Interviewer: A tryptophan sits in a loop at this site on the target, a bacterial nucleotidyltransferase domain-containing protein. The binder is a 72-residue, two-helix miniprotein.

Target: MTDLIHRTALDLPPEEWKKYQPIQAILQRQSATHSQLERRRKQALRVARQAAELLRKEFDAKKVMLFGSLAIPGNFTLWSDIDLAVFGVPADRFYAAVAAITGLSAEFKVDLIDAETCKASLRDAIDQDGIAL

Starting binder: SPFSKEEIKEMYKLYLQEYKFYEKYANSLKHNIKKAEGKDPARVRLLKNALKETEQEMANIAKILEALKKMM

The predicted pose of the binder on its target:
Amino acid sequence: MTDLIHRTALDLPPEEWKKYQPIQAILQRQSATHSQLERRRKQALRVARQAAELLRKEFDAKKVMLFGSLAIPGNFTLWSDIDLAVFGVPADRFYAAVAAITGLSAEFKVDLIDAETCKASLRDAIDQDGIAL
Amino acid sequence: SPFSKEEIKEMYKLYLQEYKFYEKYANSLKHNIKKAEGKDPARVRLLKNALKETEQEMANIAKILEALKKMM
């Protein structure tokens, strides 16, 4: 959680508020937060693409879909998981695939689901908002 | 007030944007808590702490918005 220093300006005598420059402080904080979030989003997409490549090359995945907060504009946060759905990985190899992608990044939790056996409601969400990797 | 009417309106707009950002962030945390519950207790605890901090920030911003509204 970033420091919210400018909030204390409203606790100060009014003659000191201009010295604190609250509009500039708010704008600077918002810009830094936006930049941090965008850098993390780009890192998450890079990991997602690396996971998709691994799934195709090592596990013969036919298709890998990104879904969840990373796939929906405006929903990604600093605490978001990377949610992937895979098609074409045999059931007896699925948990080996989970193990392989778990090791790709220490910074992101990567959740892998088997799209061919998941609940219909989840499959509908992937079809509606998912992004092919 | 040491601020012009225009400055107070701009501060209100900026704080409202920040409130809405934290609101979306809190909703994402709630979703991820629900997904991790029963599966990963340590992650649930981490996410619940982040949610508590986020909700405190929203409450603080709400007080600031109320004060600015009275100054308009």
């Amino acid at each position: 959680m970033t420091d919210l220093i400018h909030r204390t300006a409203l606790d100060l005598p009014p003659e000191e508020w201009k010295k604190y420059q609250p509009i500039q402080a708010i704008l600077q904080r918002q810009s830094a937060t936006h930049s941090q979030l965008e850098r993390r989003r780009k890192q998450a997409l890079r990991v997602a693409r690396q996971a998709a490549e691994l799934l195709r090359k090592e596990f013969d995945a036919k298709k890998v879909m990104l879904f969840g907060s990373l796939a929906i504009p405006g929903n990604f946060t600093l605490w978001s998981d990377i949610d992937l759905a895979v098609f074409g990985v045999p059931a007896d190899r699925f948990y080996a695939a989970v193990a392989a992608i778990t090791g790709l990044s220490a910074e992101f939790k990567v959740d892998l689901i088997d799209a061919e056996t998941c609940k219909a409601s989840l499959r509908d969400a992937i079809d509606q908002d998912g992004i092919a990797l | 007030s040491p601020f012009s009417k225009e400055e107070i309106k701009e501060m209100y707009k900026l704080y409202l944007q920040e409130y809405k950002f934290y609101e979306k962030y809190a909703n994402s945390l709630k979703h991820n808590i629900k997904k991790a519950e029963g599966k990963d207790p340590a992650r649930v605890r981490l996410l619940k702490n982040a949610l508590k901090e986020t909700e405190q920030e929203m409450a603080n911003i709400a007080k600031i918005l109320e004060a600015l509204k009275k100054m308009m």

What surrounds that tryptophan?

Designer: The target's Trp79 lies near a group of aspartates, and the site extends across neighbouring helices. All structures and binding effects here are computed, not measured.

Interviewer: The binder's Ala67, in helix 2, has no stable contact. What does A67K do?

Designer: It is predicted to be beneficial and becomes the current lead. Lysine hydrogen-bonds to the target's Leu10 backbone and meets Trp17, probably because it spans a gap alanine cannot.

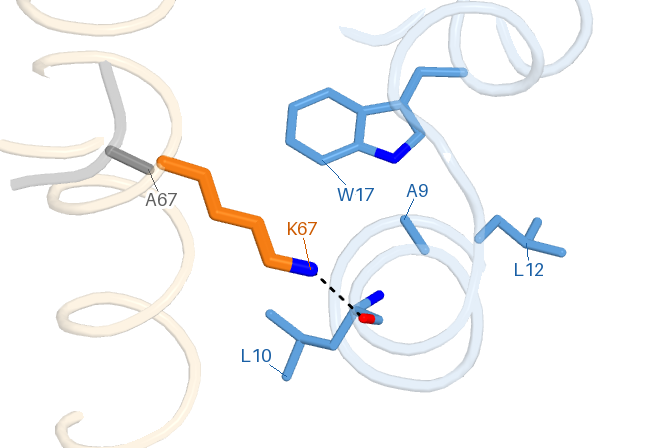
A67K near the target's Leu10 and Trp17, with the old side chain gray, the new one orange and target residues blue. Each close-up shows one of several predicted models, with close polar atoms joined by dashes; the text counts only contacts that most of the models share.

Interviewer: And L47F, where the binder's leucine rests against the target's Trp79?

Designer: The prediction is neutral, so leucine stays. Phenylalanine touches the same tryptophan, apparently with no advantage from being aromatic.

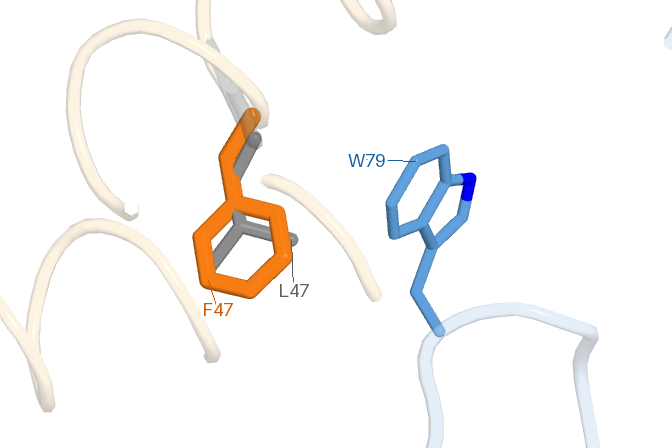
L47F beside the target's Trp79.

Interviewer: In binder helix 1, Leu14 contacts the target's Ile26 and Leu27, and its backbone hydrogen-bonds to Gln30. What about L14H?

Designer: That is predicted to be strongly deleterious and is dropped. No reliable binding arrangement emerges. A polar ring probably suits this hydrophobic patch poorly.

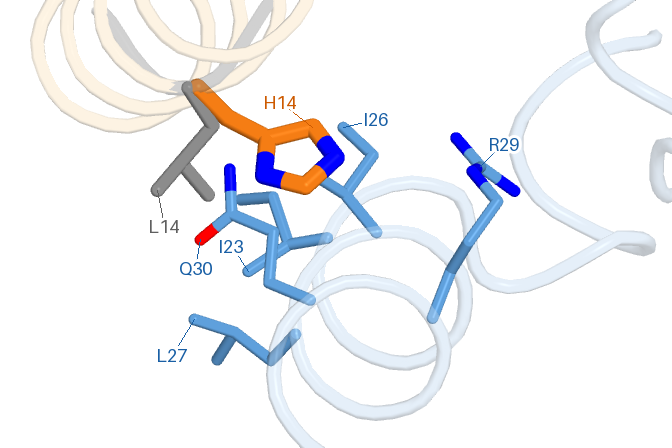
L14H overlaid on the earlier design's pose, near the target's Ile26, Leu27 and Gln30.

Interviewer: Suppose L14M changes that same leucine, while M71Q replaces a binder methionine touching the target's Pro14?

Designer: This variant is also discarded: it is predicted to be strongly deleterious, and its placement is uncertain. Methionine is hydrophobic, so leucine's branched shape may matter too, though M71Q could be responsible.

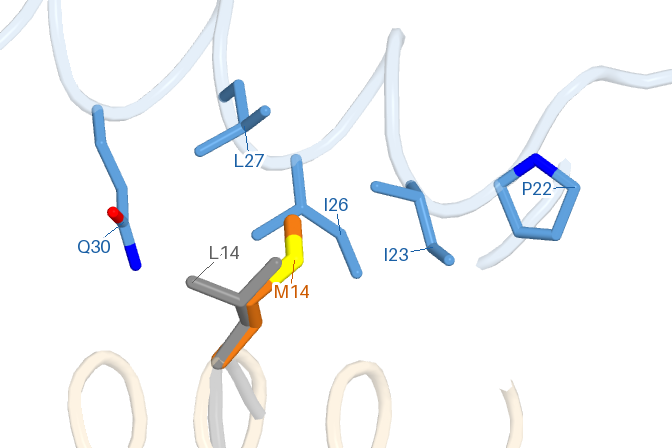
L14M overlaid on the earlier design's pose, near the target's Ile26 and Leu27.

Interviewer: The binder's Ile61 only grazes the target's His6. How does I61L fare?

Designer: It is predicted to be beneficial and joins the current lead. Leucine settles against His6, perhaps because it branches farther from the backbone. The binder's Phe3 and Tyr15 also gain contacts with the target's Pro14 and Trp17, respectively, although its Glu57 now sits near the like-charged Asp3.

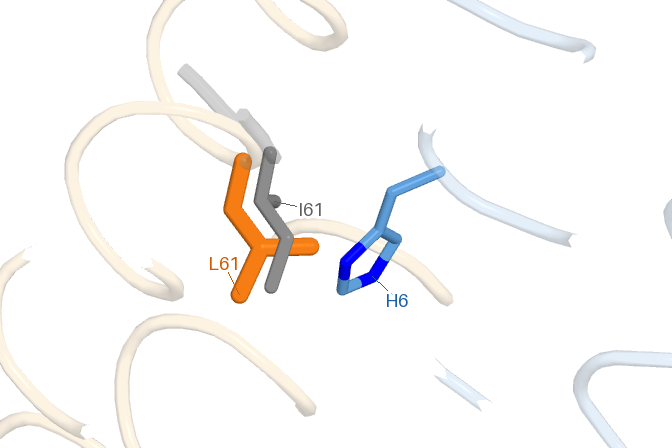
I61L beside the target's His6.

Interviewer: That Glu57 also hydrogen-bonds to the target's His6. The binder's Tyr25 lies against Thr77, Leu78 and Trp79, hydrogen-bonding to the tryptophan. What happens with Y25Q and E57M?

Designer: Together they are predicted to be beneficial, and both enter the current lead. Gln25 touches Thr77 and hydrogen-bonds to the Leu78 backbone, while Met57 just brushes the target's Thr2. Some contacts with Trp17 and Ala9 disappear. Relieving charge repulsion may help, as may the new backbone bond, but their effects cannot be separated.

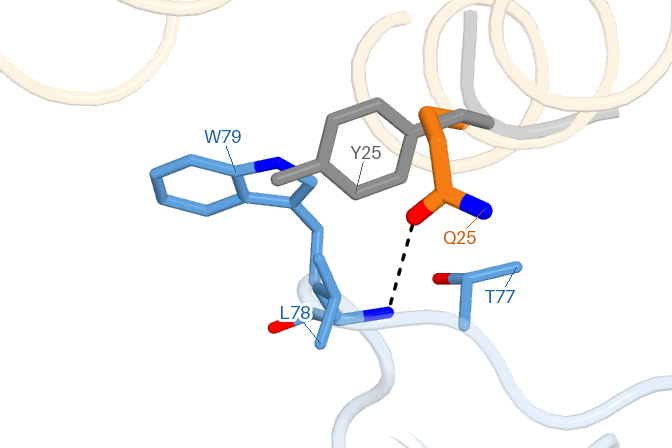
Y25Q beside the target's Thr77, Leu78 and Trp79.

Interviewer: What about E66A, at a binder glutamate with no lasting target contact?

Designer: It is predicted to be neutral and is not kept. Alanine makes no steady contact either, suggesting this position contributes little.

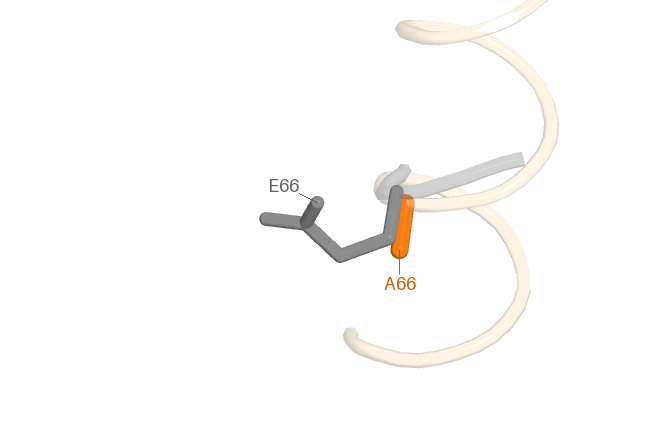
E66A, with no target residue close enough to be drawn.

Interviewer: The binder's Pro2 touches the target's Glu15 and forms a backbone hydrogen bond with Lys18. Its Lys35 makes salt bridges with Asp81, Asp83 and Asp111. What do P2K and K35N do?

Designer: The pair is predicted to be deleterious and is set aside. Neither new residue holds a contact. Removing a positive charge from that acidic cluster is a plausible cause, though P2K may contribute.

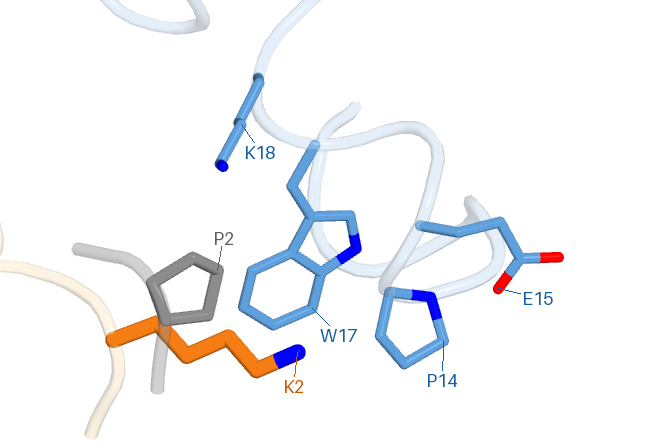
P2K near the target's Glu15 and Lys18.

Interviewer: And P2Q at that proline, with Q25F replacing the glutamine bonded to the target's Leu78 backbone?

Designer: The predicted effect is strongly deleterious, so neither is adopted. The complex cannot be modelled confidently. Phenylalanine's side chain cannot make glutamine's hydrogen bond, which might matter, but neither mutation is isolated.

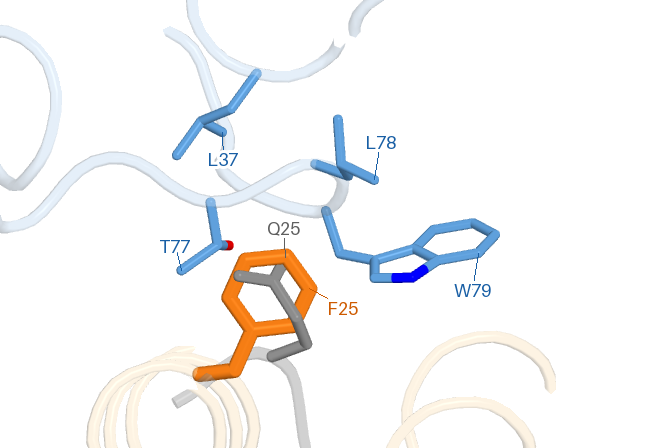
Q25F near the target's Thr77, Leu78 and Trp79.

Interviewer: The binder's Lys67 bonds to the target's Leu10 backbone. What does K67Y change?

Designer: It is predicted to be neutral, and lysine remains. Tyrosine lies against the target's Pro14 and Trp17, so ring packing seems to compensate for the lost bond.

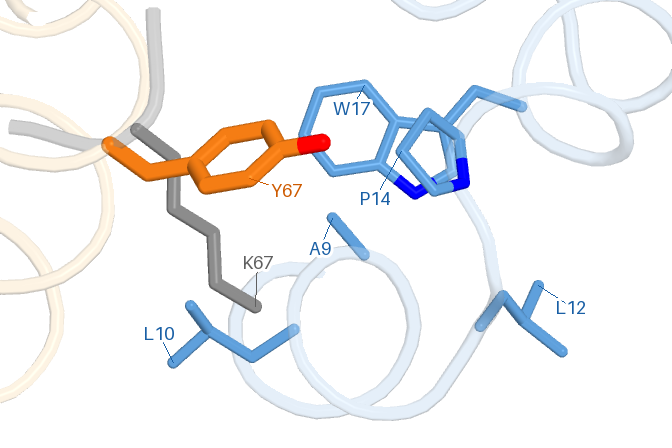
K67Y near the target's Leu10, Pro14 and Trp17.

Interviewer: How about P2Y alone, at the proline beside the target's Glu15 and Lys18?

Designer: A neutral prediction leaves the current lead unchanged. Tyrosine preserves those contacts and adds the target's Pro14, apparently to little effect.

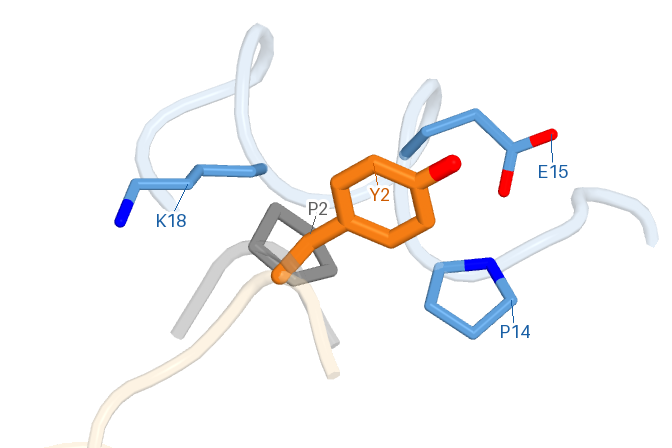
P2Y near the target's Pro14, Glu15 and Lys18.

Interviewer: The binder's Glu7 forms a salt bridge with the target's Lys18 and touches Ile23. What if E7I accompanies Q25H, at the glutamine contacting Thr77 and Leu78?

Designer: That variant is predicted to be deleterious and goes no further. His25 retains the backbone bond and Ile7 still touches Ile23, but the salt bridge is gone. That loss is the likelier explanation, although histidine is not cleared.

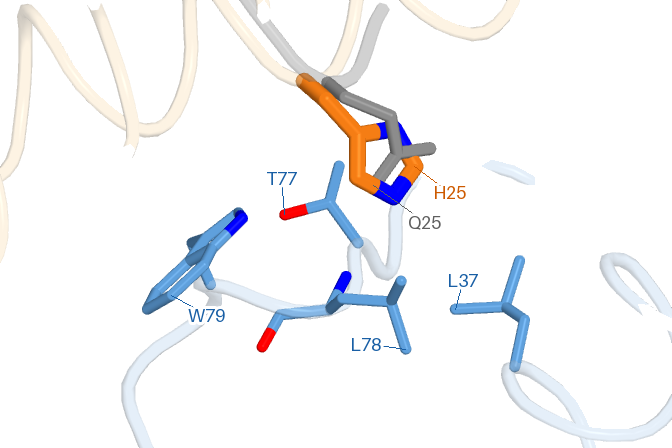
Q25H beside the target's Thr77 and Leu78.

Interviewer: What of P2G, removing the proline ring next to the target's Glu15?

Designer: It is predicted to be neutral, so proline stays. Glycine hardly reaches the target's Lys18. Since both glycine and tyrosine are tolerated, the other mutations paired with P2K and P2Q look more suspect.

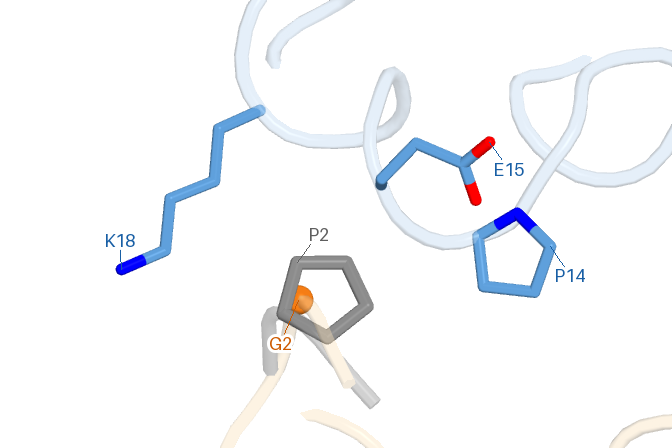
P2G near the target's Glu15 and Lys18.

Interviewer: The binder's Lys24 bonds to the target's Gly74 backbone and touches Thr77. And K24M?

Designer: This is predicted to be neutral and is not carried forward. Methionine lies along Asn75 and Thr77, perhaps trading the bond for comparable packing.

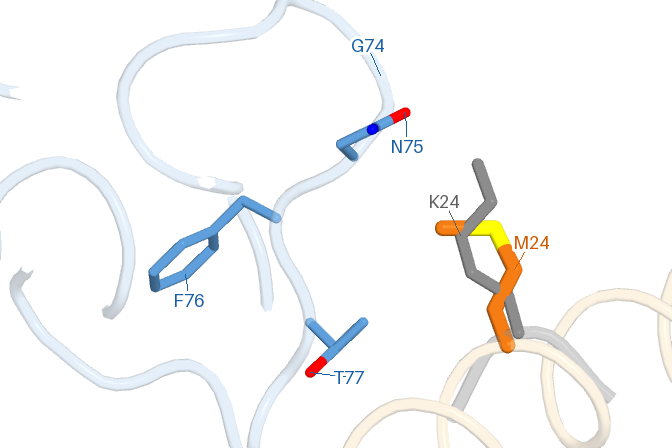
K24M near the target's Gly74, Asn75 and Thr77.

Interviewer: What does K63F do, where the binder's lysine leans on the target's Leu10?

Designer: The current lead stands, as the mutation is predicted to be neutral. Phenylalanine makes no stable contact, so lysine's is probably dispensable.

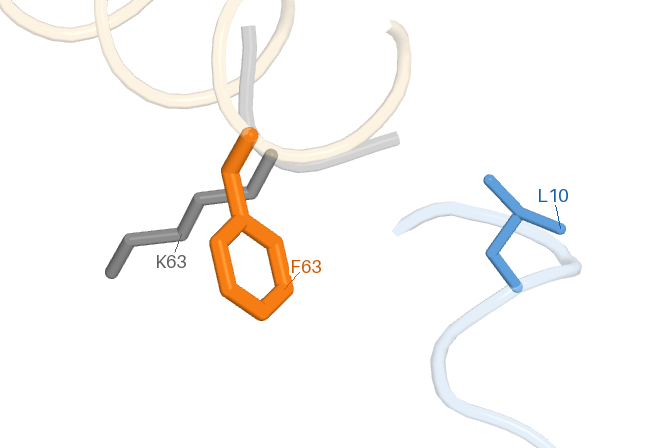
K63F beside the target's Leu10.

Interviewer: The binder's Glu18 forms a salt bridge with the target's Arg29 and touches Gln30, while its Asn60 meets Leu10. How do E18L and N60Q fare?

Designer: Jointly they are predicted to be neutral, and neither is retained. Leu18 rests against Arg29, and Gln60 skims the target's Ile5. New contacts, including a salt bridge from the binder's Lys67 to the target's Asp11, may offset the losses.

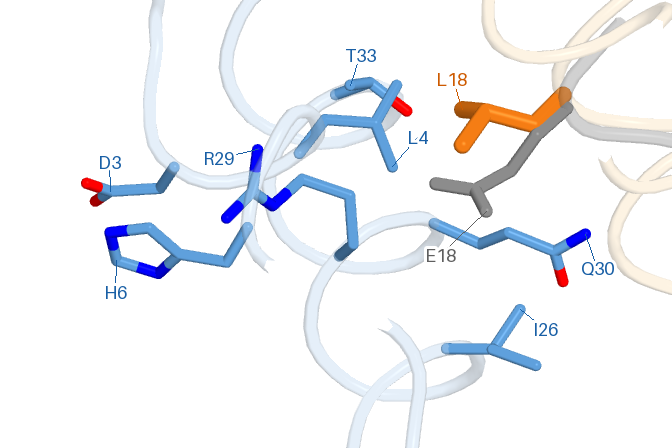
E18L near the target's Arg29 and Gln30.

Interviewer: The binder's Leu29 contacts the target's Trp79. What about L29F?

Designer: It is predicted to be strongly deleterious, so leucine stays. Phenylalanine still touches Trp79, and the binder's Leu46 gains contact with it too. The contacts do not explain the drop, though the ring may be too bulky here.

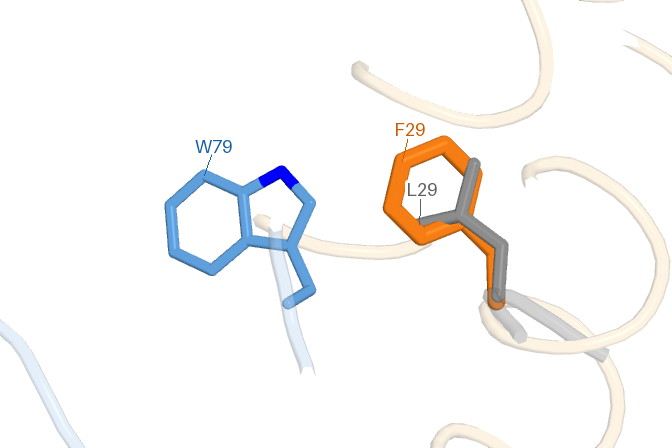
L29F beside the target's Trp79.

Interviewer: Which design is best overall?

Designer: The one carrying Y25Q, E57M, I61L and A67K. It is predicted to bind far better than the start, with a confidently modelled interface.

Final binder: SPFSKEEIKEMYKLYLQEYKFYEKQANSLKHNIKKAEGKDPARVRLLKNALKETEQMMANLAKILEKLKKMM

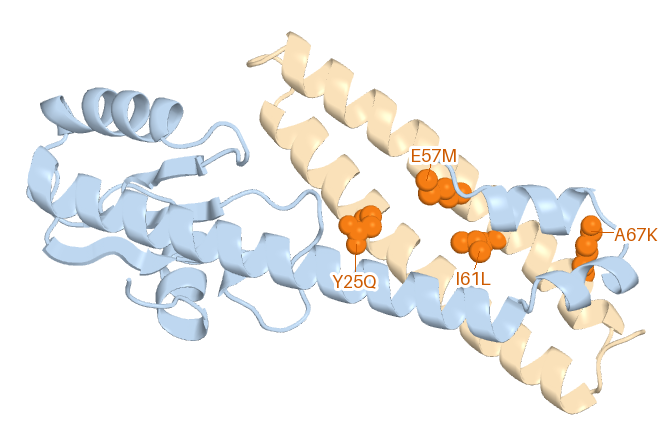
The final complex, with the target pale blue, the binder pale orange and side chains that differ from the start as orange spheres.

Interviewer: So what does this target want from a binder?

Designer: The predictions favor binder leucines at 14 against the target's Ile26 and Leu27, at 29 against Trp79, and at 61 against His6. Position 47 accepts leucine or phenylalanine, and 67 suits a far-reaching side chain, lysine or tyrosine.

Paired mutations give less certain support to Lys35 facing the target's aspartates, Glu7 facing Lys18, Gln25 bonding to the Leu78 backbone, and an uncharged residue at 57 near Asp3. Binder positions 2, 24, 63 and 66 look tolerant. The predictions argue most clearly against histidine at 14 and phenylalanine at 29, and more tentatively against giving up the charges at 7 and 35.